# Mutating an antibody Fv against ribosomal silencing factor RsfS

The target is ribosomal silencing factor RsfS from Erysipelotrichaceae.

Target sequence: MSELLNLVRHTLEEKLAENIVTIDIRNVNAYTDYYVICTAKNPRHANSLVEFVEKEVTKNGFDVRLREGERESTWVLIDINEVVVHIFTEDARNTYRLEALWADQPQETL

Starting Fv, with VH and VL each numbered sequentially: VH: QVQLVQSGAEVKKPGASVKVSCKASGYTFTIGPINWMRQAPGQGLEWMGWILRFDGVATYADKFQGRVTFTLDTSISTAYMELSRLRSDDTAVYYCARDDDGDDAGPASLAIWGQGTLVTVSS VL: DVVMTQSPLSLPVTLGQPASISCRSSQSLLSSDGNNLLHWYLQKPGQSPQLLIYLASNRFSGVPDRFSGSGSGTDFTLKISRVEAEDVGVYYCMQVFQLPYTFGQGTKLEIK

Structure prediction before any mutation:
């Protein structure tokens, strides 16, 4: 299990992200090994989760490639190269249904 | 503020392909998907699918699966829709649209639309 | 697919009078967050659609307060309290509850 993946999943769980799903996309993506998808209670919580993840991965020597999403957005992401974390409100998660796009790839619920 | 500017009108024969561009300006090309819709003359709107900016993965409505391809060129903030094996009933105005990230209008609100691209398919 | 049914399809209205447009979905659009995942658009003659109401009842930025949306579950209504000349066009509801996203047939509002 990737050290980065474990760090991300632990941080999200500790900070009360809900429904954390890991999708292994190594067979279909050239840049990224995993998507980690979770639900935040509201846009403010989503932004807070991104802040915590960035802080923890940077402290442990991982580089953040980019962050996307406005402070009040219902969908934000943080790209840590090997792992991309998608944080949604419940409605946004059900709207975009990223898990369904990758239903034929290995998935694990935390 | 974000604007979506589409390529100009096209006239095609049945069996040909058409590629419509949709360029974002005035704001960074964000994580939300670029949606594609079409509207046949005198008819309503039809959702064709979307493409996600962050990984270029497209979702297509079943009706268009196998004939339409969405792509991105993020270096120039441009999305493309290519429709192949054109038929006369593909004559329509094709629109790209996206959410306005800054207004918090909820998912898939489609606050920002391109001006439309008329594609005419005739013998 | 979720079927969206609008009525009426043609709506001639006298200036200054109210107008009401109905949109019915073949299944509930109420999400677990308590939102109705339905949007309303106006397409003025020769223009692209523009967002009016999001999540059934919220006016988008810049939309006059004479426009209001209501309803829940399967039945939704767009109301214009006093129709103005600039309100002419075709009104669409769209569901974003599940793929594929689907629009109503449109309601053409005209001044008589």

Every structure and every effect on binding described here is a computational prediction, not a measurement.

## Step 1: VL aspartate 33 to glutamate

The predicted result of this mutation is an improvement. VL Asp33 lies against target Glu90 and Asp91 and hydrogen-bonds to the backbone of Asp91. Glutamate, one methylene longer, also bonds to the backbone of Glu90. Its negative charge remains close to Asp91, so the gain probably comes from reach. This design becomes the reference.

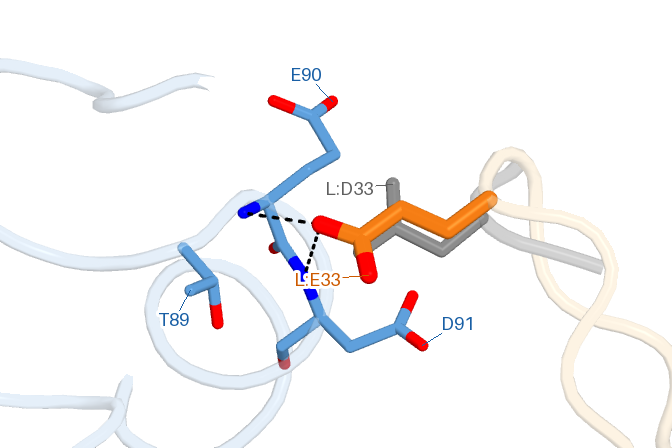
VL aspartate 33 to glutamate, with the old side chain gray, the new one orange, and target Thr89, Glu90 and Asp91 blue. Only one of the repeated predictions is pictured each time, with dashes for its possible hydrogen bonds; only those that persist from model to model count as bonds in the text.

## Step 2: VH aspartate 104 to tyrosine, VL glutamate 33 to histidine

With both mutations introduced, predicted affinity holds steady. VH residue 104 shifts from target Glu72 to Thr74. VL His33 removes the like-charge pairing with target Asp91 but gives up the backbone hydrogen bonds, while VL Val96 gains a bond to target Thr95. These effects may cancel. The reference is unchanged.

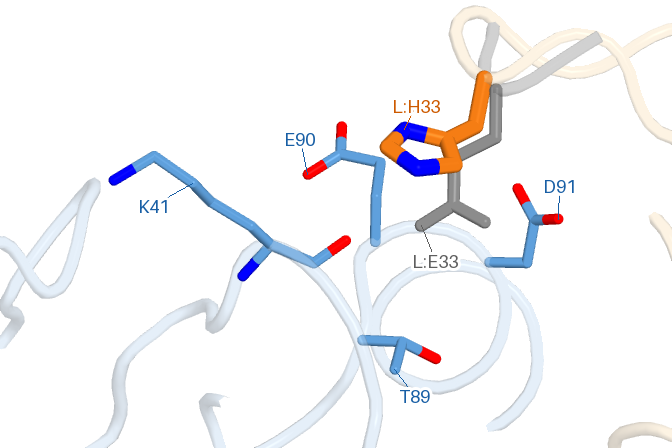
VL glutamate 33 to histidine, near target Glu90 and Asp91.

## Step 3: VH aspartate 104 to tyrosine

Given the tyrosine alone, binding is expected to stay about the same. It again trades target Glu72 for Thr74, suggesting that neither contact offers much advantage over the other. The mutation is not kept.

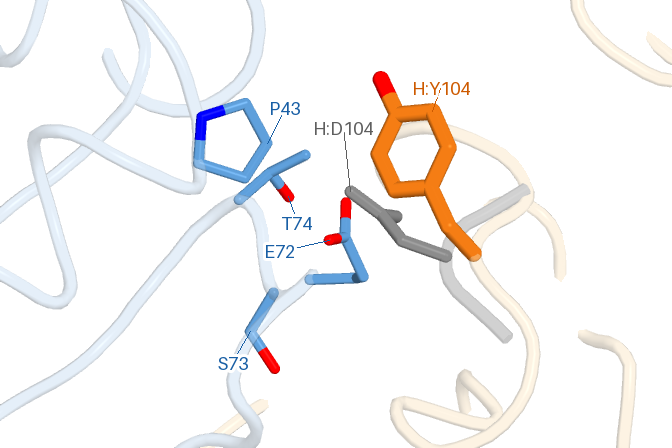
VH aspartate 104 to tyrosine, beside target Glu72, Ser73 and Thr74.

## Step 4: VH aspartate 101 to asparagine

Introduced into the reference, this mutation has essentially no effect on predicted binding. VH Asp101 has no stable target contact, and asparagine only grazes target Glu70. Removing such a peripheral charge seems to matter little, and the reference stands.

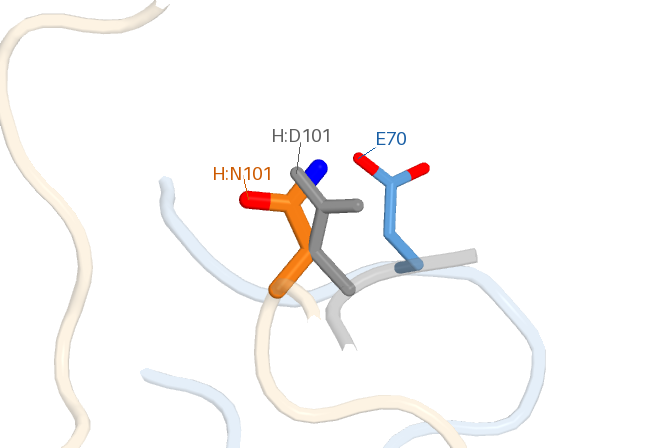
VH aspartate 101 to asparagine, with target Glu70.

## Step 5: VH leucine 52 to arginine, VL leucine 99 to isoleucine

Compared with the reference, this pair produces far looser predicted binding. VH Leu52 rests against target Trp75 and Leu98, whereas VL Leu99 has no consistent contact. The mutant cannot be placed reliably on the target, so its contacts are unknown. Forcing a long, charged arginine into a hydrophobic patch is the likelier cause, although neither mutation is tested alone. Both are discarded.

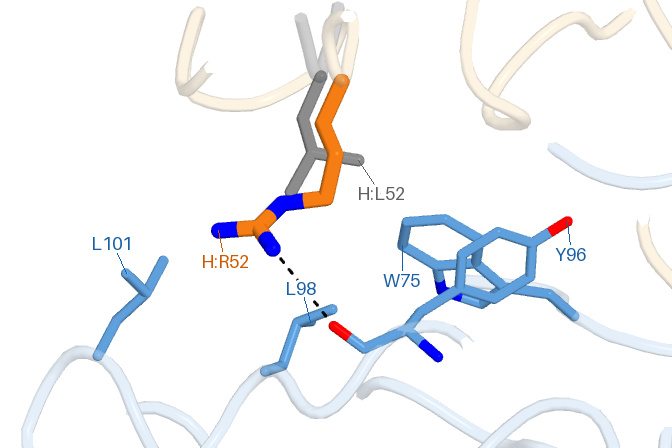
VH leucine 52 to arginine, with target Trp75, Tyr96, Leu98 and Leu101.

## Step 6: VH aspartate 101 to histidine

The computed verdict on this histidine is a neutral change. It brushes target Glu70 and Ser73, and VH Phe29 gains contact with target Glu68. Like asparagine, histidine appears too loosely engaged here to matter. The reference keeps its aspartate.

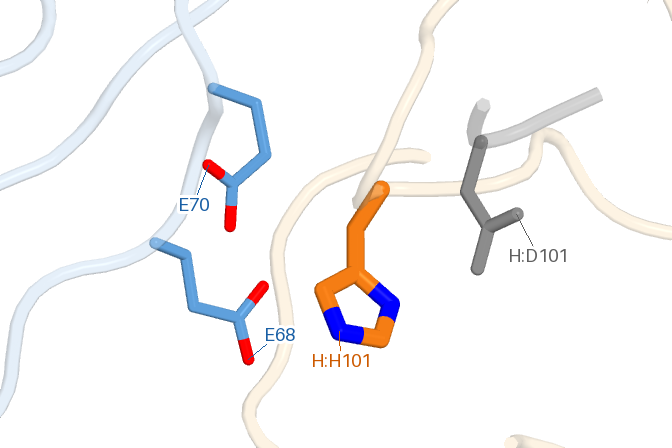
VH aspartate 101 to histidine, with target Glu68 and Glu70.

## Step 7: VH phenylalanine 29 to tyrosine, VH aspartate 104 to asparagine

With these mutations in place, predicted affinity rises. Where VH Phe29 has no lasting contact, tyrosine lies against target Glu68 and Glu70 and hydrogen-bonds to Glu70. The backbones of VH Thr30 and Ile31 also gain bonds to target Glu68. VH Asn104, meanwhile, lets go of target Glu72.

The contacts suggest a better-seated CDR-H1 loop, though removing an acid near this acidic surface could also help. Both mutations enter the reference.

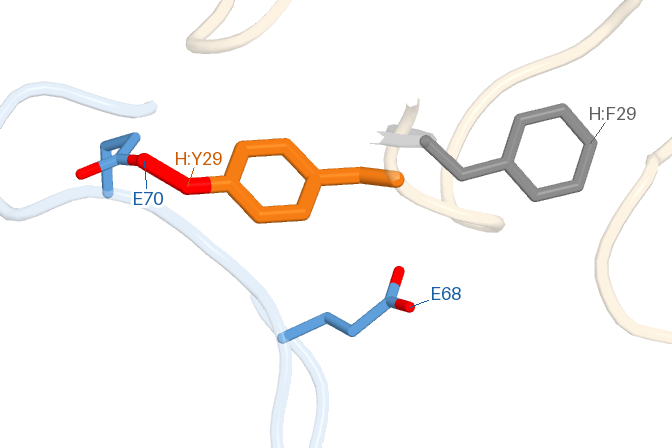
VH phenylalanine 29 to tyrosine, beside target Glu68 and Glu70.

## Step 8: VL phenylalanine 97 to tryptophan

Given tryptophan here, the model expects improved binding. VL Phe97 only skims target Asn94. Tryptophan settles against it, and backbone hydrogen bonds form with target Asn94 and Arg97. The larger ring may therefore help partly by positioning the CDR-L3 main chain. It is carried forward.

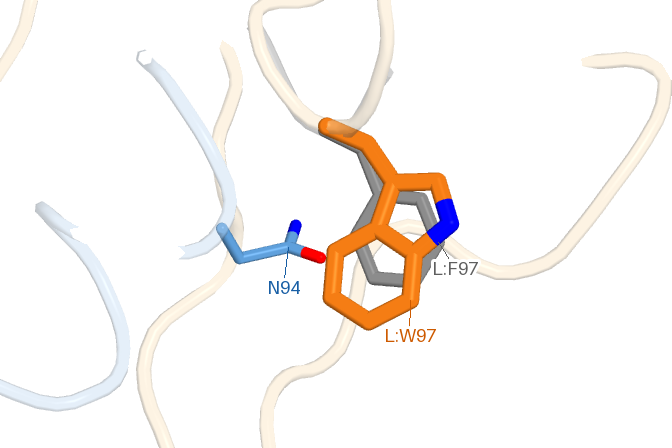
VL phenylalanine 97 to tryptophan, with target Asn94.

## Step 9: VH isoleucine 31 to valine, VH aspartate 99 to proline

Introduced together, these mutations improve predicted binding. VH Val31 keeps isoleucine's contacts with target Glu68, Trp75, Val76 and Leu77 but loses the backbone bond to Glu68. VH Pro99 gives up aspartate's hydrogen bond to target Tyr96.

The gains lie elsewhere: VH Tyr29 bonds backbone to backbone with target Gly69, VH Arg53 regains a salt bridge with target Glu68, and VH Ala108 nestles against target Tyr96. Proline may stiffen CDR-H3 and valine may let CDR-H1 resettle, but their effects cannot be separated. Both are kept.

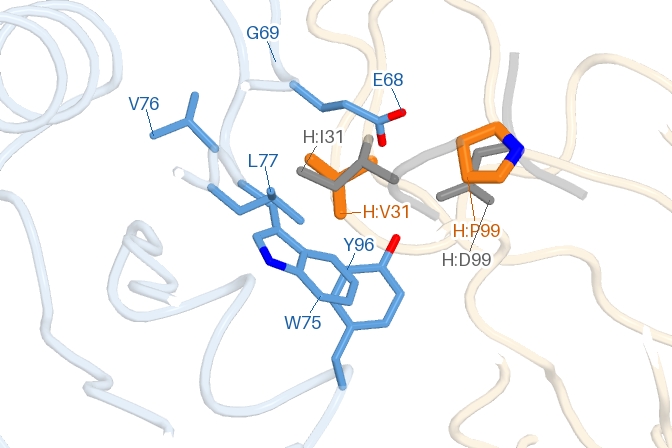
VH isoleucine 31 to valine and VH aspartate 99 to proline, with target Glu68, Trp75, Leu77 and Tyr96.

## Step 10: VH glycine 102 to glutamate, VL leucine 99 to glutamine

Relative to the reference, this pair gives tighter modelled binding. VL Leu99, by now touching target Arg97, gives way to an amide that hydrogen-bonds to the backbone of target Thr95 and Tyr96. VH Glu102 loses glycine's faint contact with target Glu70, and VH Thr59 gains contact with target Leu101. Glutamine satisfying exposed backbone groups is a plausible explanation, though it is not isolated. Both mutations join the reference.

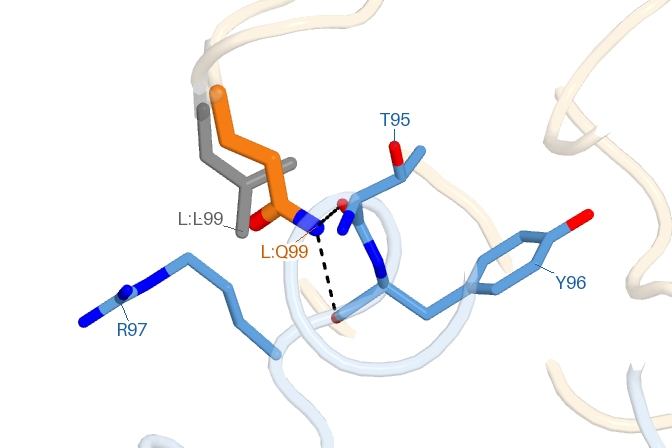
VL leucine 99 to glutamine, beside target Thr95, Tyr96 and Arg97.

## Step 11: VH proline 107 to glutamine

The prediction for this mutation is a setback. VH Pro107 fits against target Asp91, Ala92, Thr95 and Tyr96, and glutamine loses the Tyr96 contact. A compact, rigid ring probably suits this helical surface better than a flexible polar chain. Proline stays.

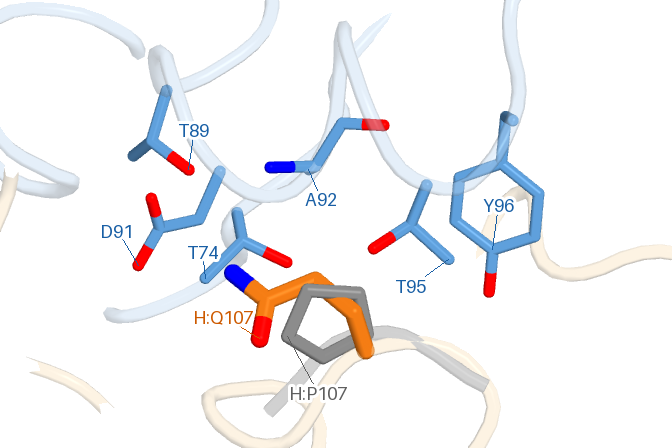
VH proline 107 to glutamine, with target Asp91, Ala92, Thr95 and Tyr96.

## Step 12: VH aspartate 55 to phenylalanine

With phenylalanine introduced, computed affinity falls. VH Asp55 touches target Tyr31 and hydrogen-bonds to target Tyr35. The new ring loses that bond and lies against target Tyr31, Leu77, Val84 and His86, while its neighbour VH Phe54 loses Tyr31, Val84 and His86. The rings apparently compete for one patch, so a hydrogen bond is spent for little new packing. The mutation is dropped.

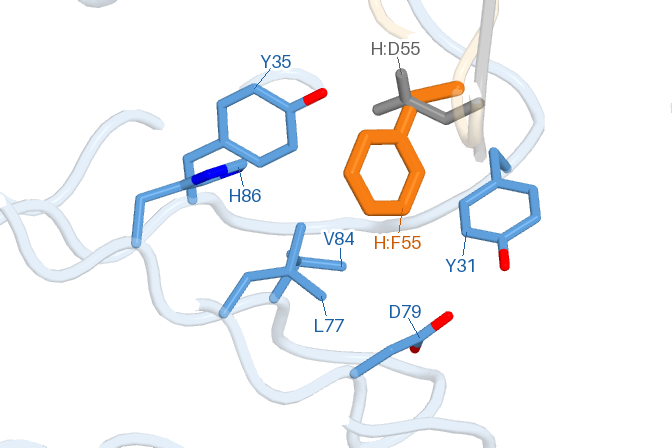
VH aspartate 55 to phenylalanine, with target Tyr31, Tyr35, Leu77, Val84 and His86.

## Step 13: VH phenylalanine 54 to aspartate, VL leucine 37 to tryptophan

Given this pair, expected binding is greatly diminished. VH Asp54 retains none of phenylalanine's contacts with target Tyr31, Leu77, Val84 and His86. VH Arg53 also switches its salt bridge from target Glu68 to Asp79 and approaches the like charge of target Arg65.

VL Trp37 keeps leucine's contact with target Asp91, adds a hydrogen bond to it and reaches target Thr95. Vacating the hydrophobic patch probably dominates, although tryptophan's bulk could contribute. Neither is kept.

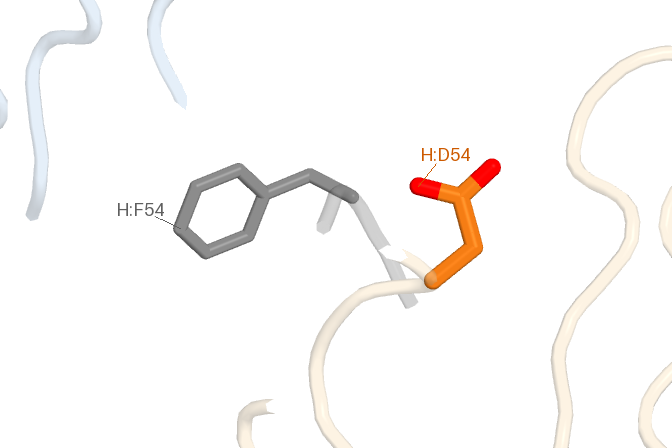
VH phenylalanine 54 to aspartate, with the old binder laid onto the new pose and no target residue near enough to draw.

## Step 14: VH alanine 108 to methionine, VL serine 31 to asparagine

Placed in the reference, these mutations impair predicted binding. VH Met108 keeps the backbone bond to target Tyr96 and presses against Thr95 and Tyr96, while VL Asn31 preserves serine's bond to target Asp91. However, VL Glu33 and Gln99 lose their bonds to the backbone of target Glu90 and Thr95, respectively. One or both larger residues may nudge VL out of position. The reference stands.

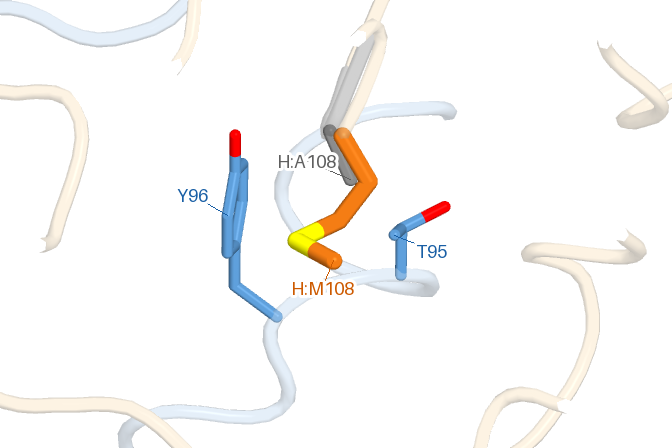
VH alanine 108 to methionine, beside target Thr95 and Tyr96.

## Step 15: VH proline 33 to alanine, VH phenylalanine 54 to asparagine

Against the reference, this pair yields looser predicted binding. VH Pro33 sits against target Trp75 and Tyr96, whereas alanine scarcely reaches Trp75. Of phenylalanine's partners, VH Asn54 keeps only target Leu77. Both mutations remove nonpolar contact, so either could explain the loss, and neither is adopted.

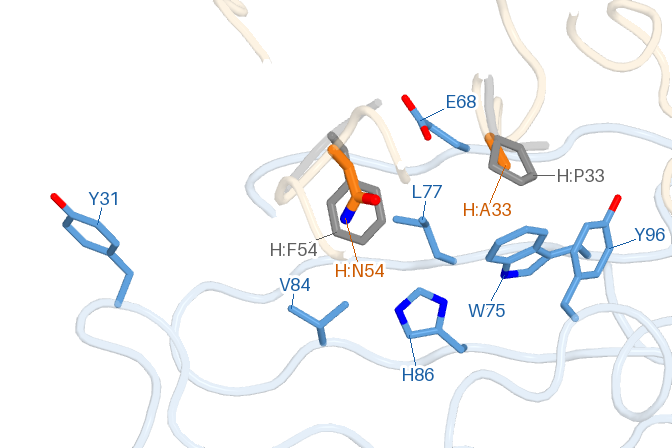
VH proline 33 to alanine and VH phenylalanine 54 to asparagine, with target Tyr31, Trp75, Leu77, Val84, His86 and Tyr96.

## The final design

The best design is the reference from step 10, predicted to bind far better than the starting Fv and modelled with a confident interface. It carries VH Tyr29, Val31, Pro99, Glu102 and Asn104, with VL Glu33, Trp97 and Gln99.

Final sequences: VH: QVQLVQSGAEVKKPGASVKVSCKASGYTYTVGPINWMRQAPGQGLEWMGWILRFDGVATYADKFQGRVTFTLDTSISTAYMELSRLRSDDTAVYYCARPDDEDNAGPASLAIWGQGTLVTVSS VL: DVVMTQSPLSLPVTLGQPASISCRSSQSLLSSEGNNLLHWYLQKPGQSPQLLIYLASNRFSGVPDRFSGSGSGTDFTLKISRVEAEDVGVYYCMQVWQQPYTFGQGTKLEIK

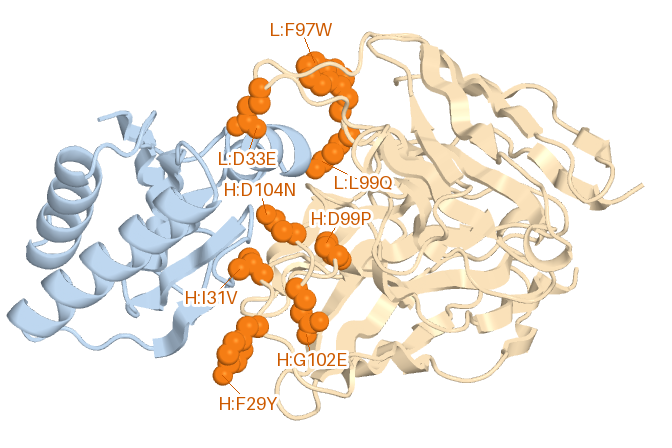
The final complex, with the target pale blue, the binder pale orange and side chains that differ from the start as orange spheres.

## What RsfS wants from a binder

The predictions favor a nonpolar VH core: an aromatic ring at VH 54 against target Tyr31, Leu77, Val84 and His86, and compact hydrophobic residues at VH 31, 33 and 52 around target Trp75. Proline at VH 107 suits the helix bearing target Tyr96.

Around that core, they favor polar partners, often for the target's backbone. VH Tyr29 meets target Gly69 and Glu70, VH Arg53 pairs with target Glu68, and VH Asp55 bonds to target Tyr35. VL Glu33 reaches target Glu90, VL Gln99 bonds to target Thr95 and Tyr96, and tryptophan is preferred over phenylalanine at VL 97. Single mutations at VH 101 and 104 make little difference.

The predictions disfavor a second aromatic ring at VH 55 and glutamine at VH 107. With less certainty, because the mutations come in pairs, they also argue against charge at VH 52, small polar residues at VH 54, trimming VH Pro33, and extra bulk at VH 108 or VL 31.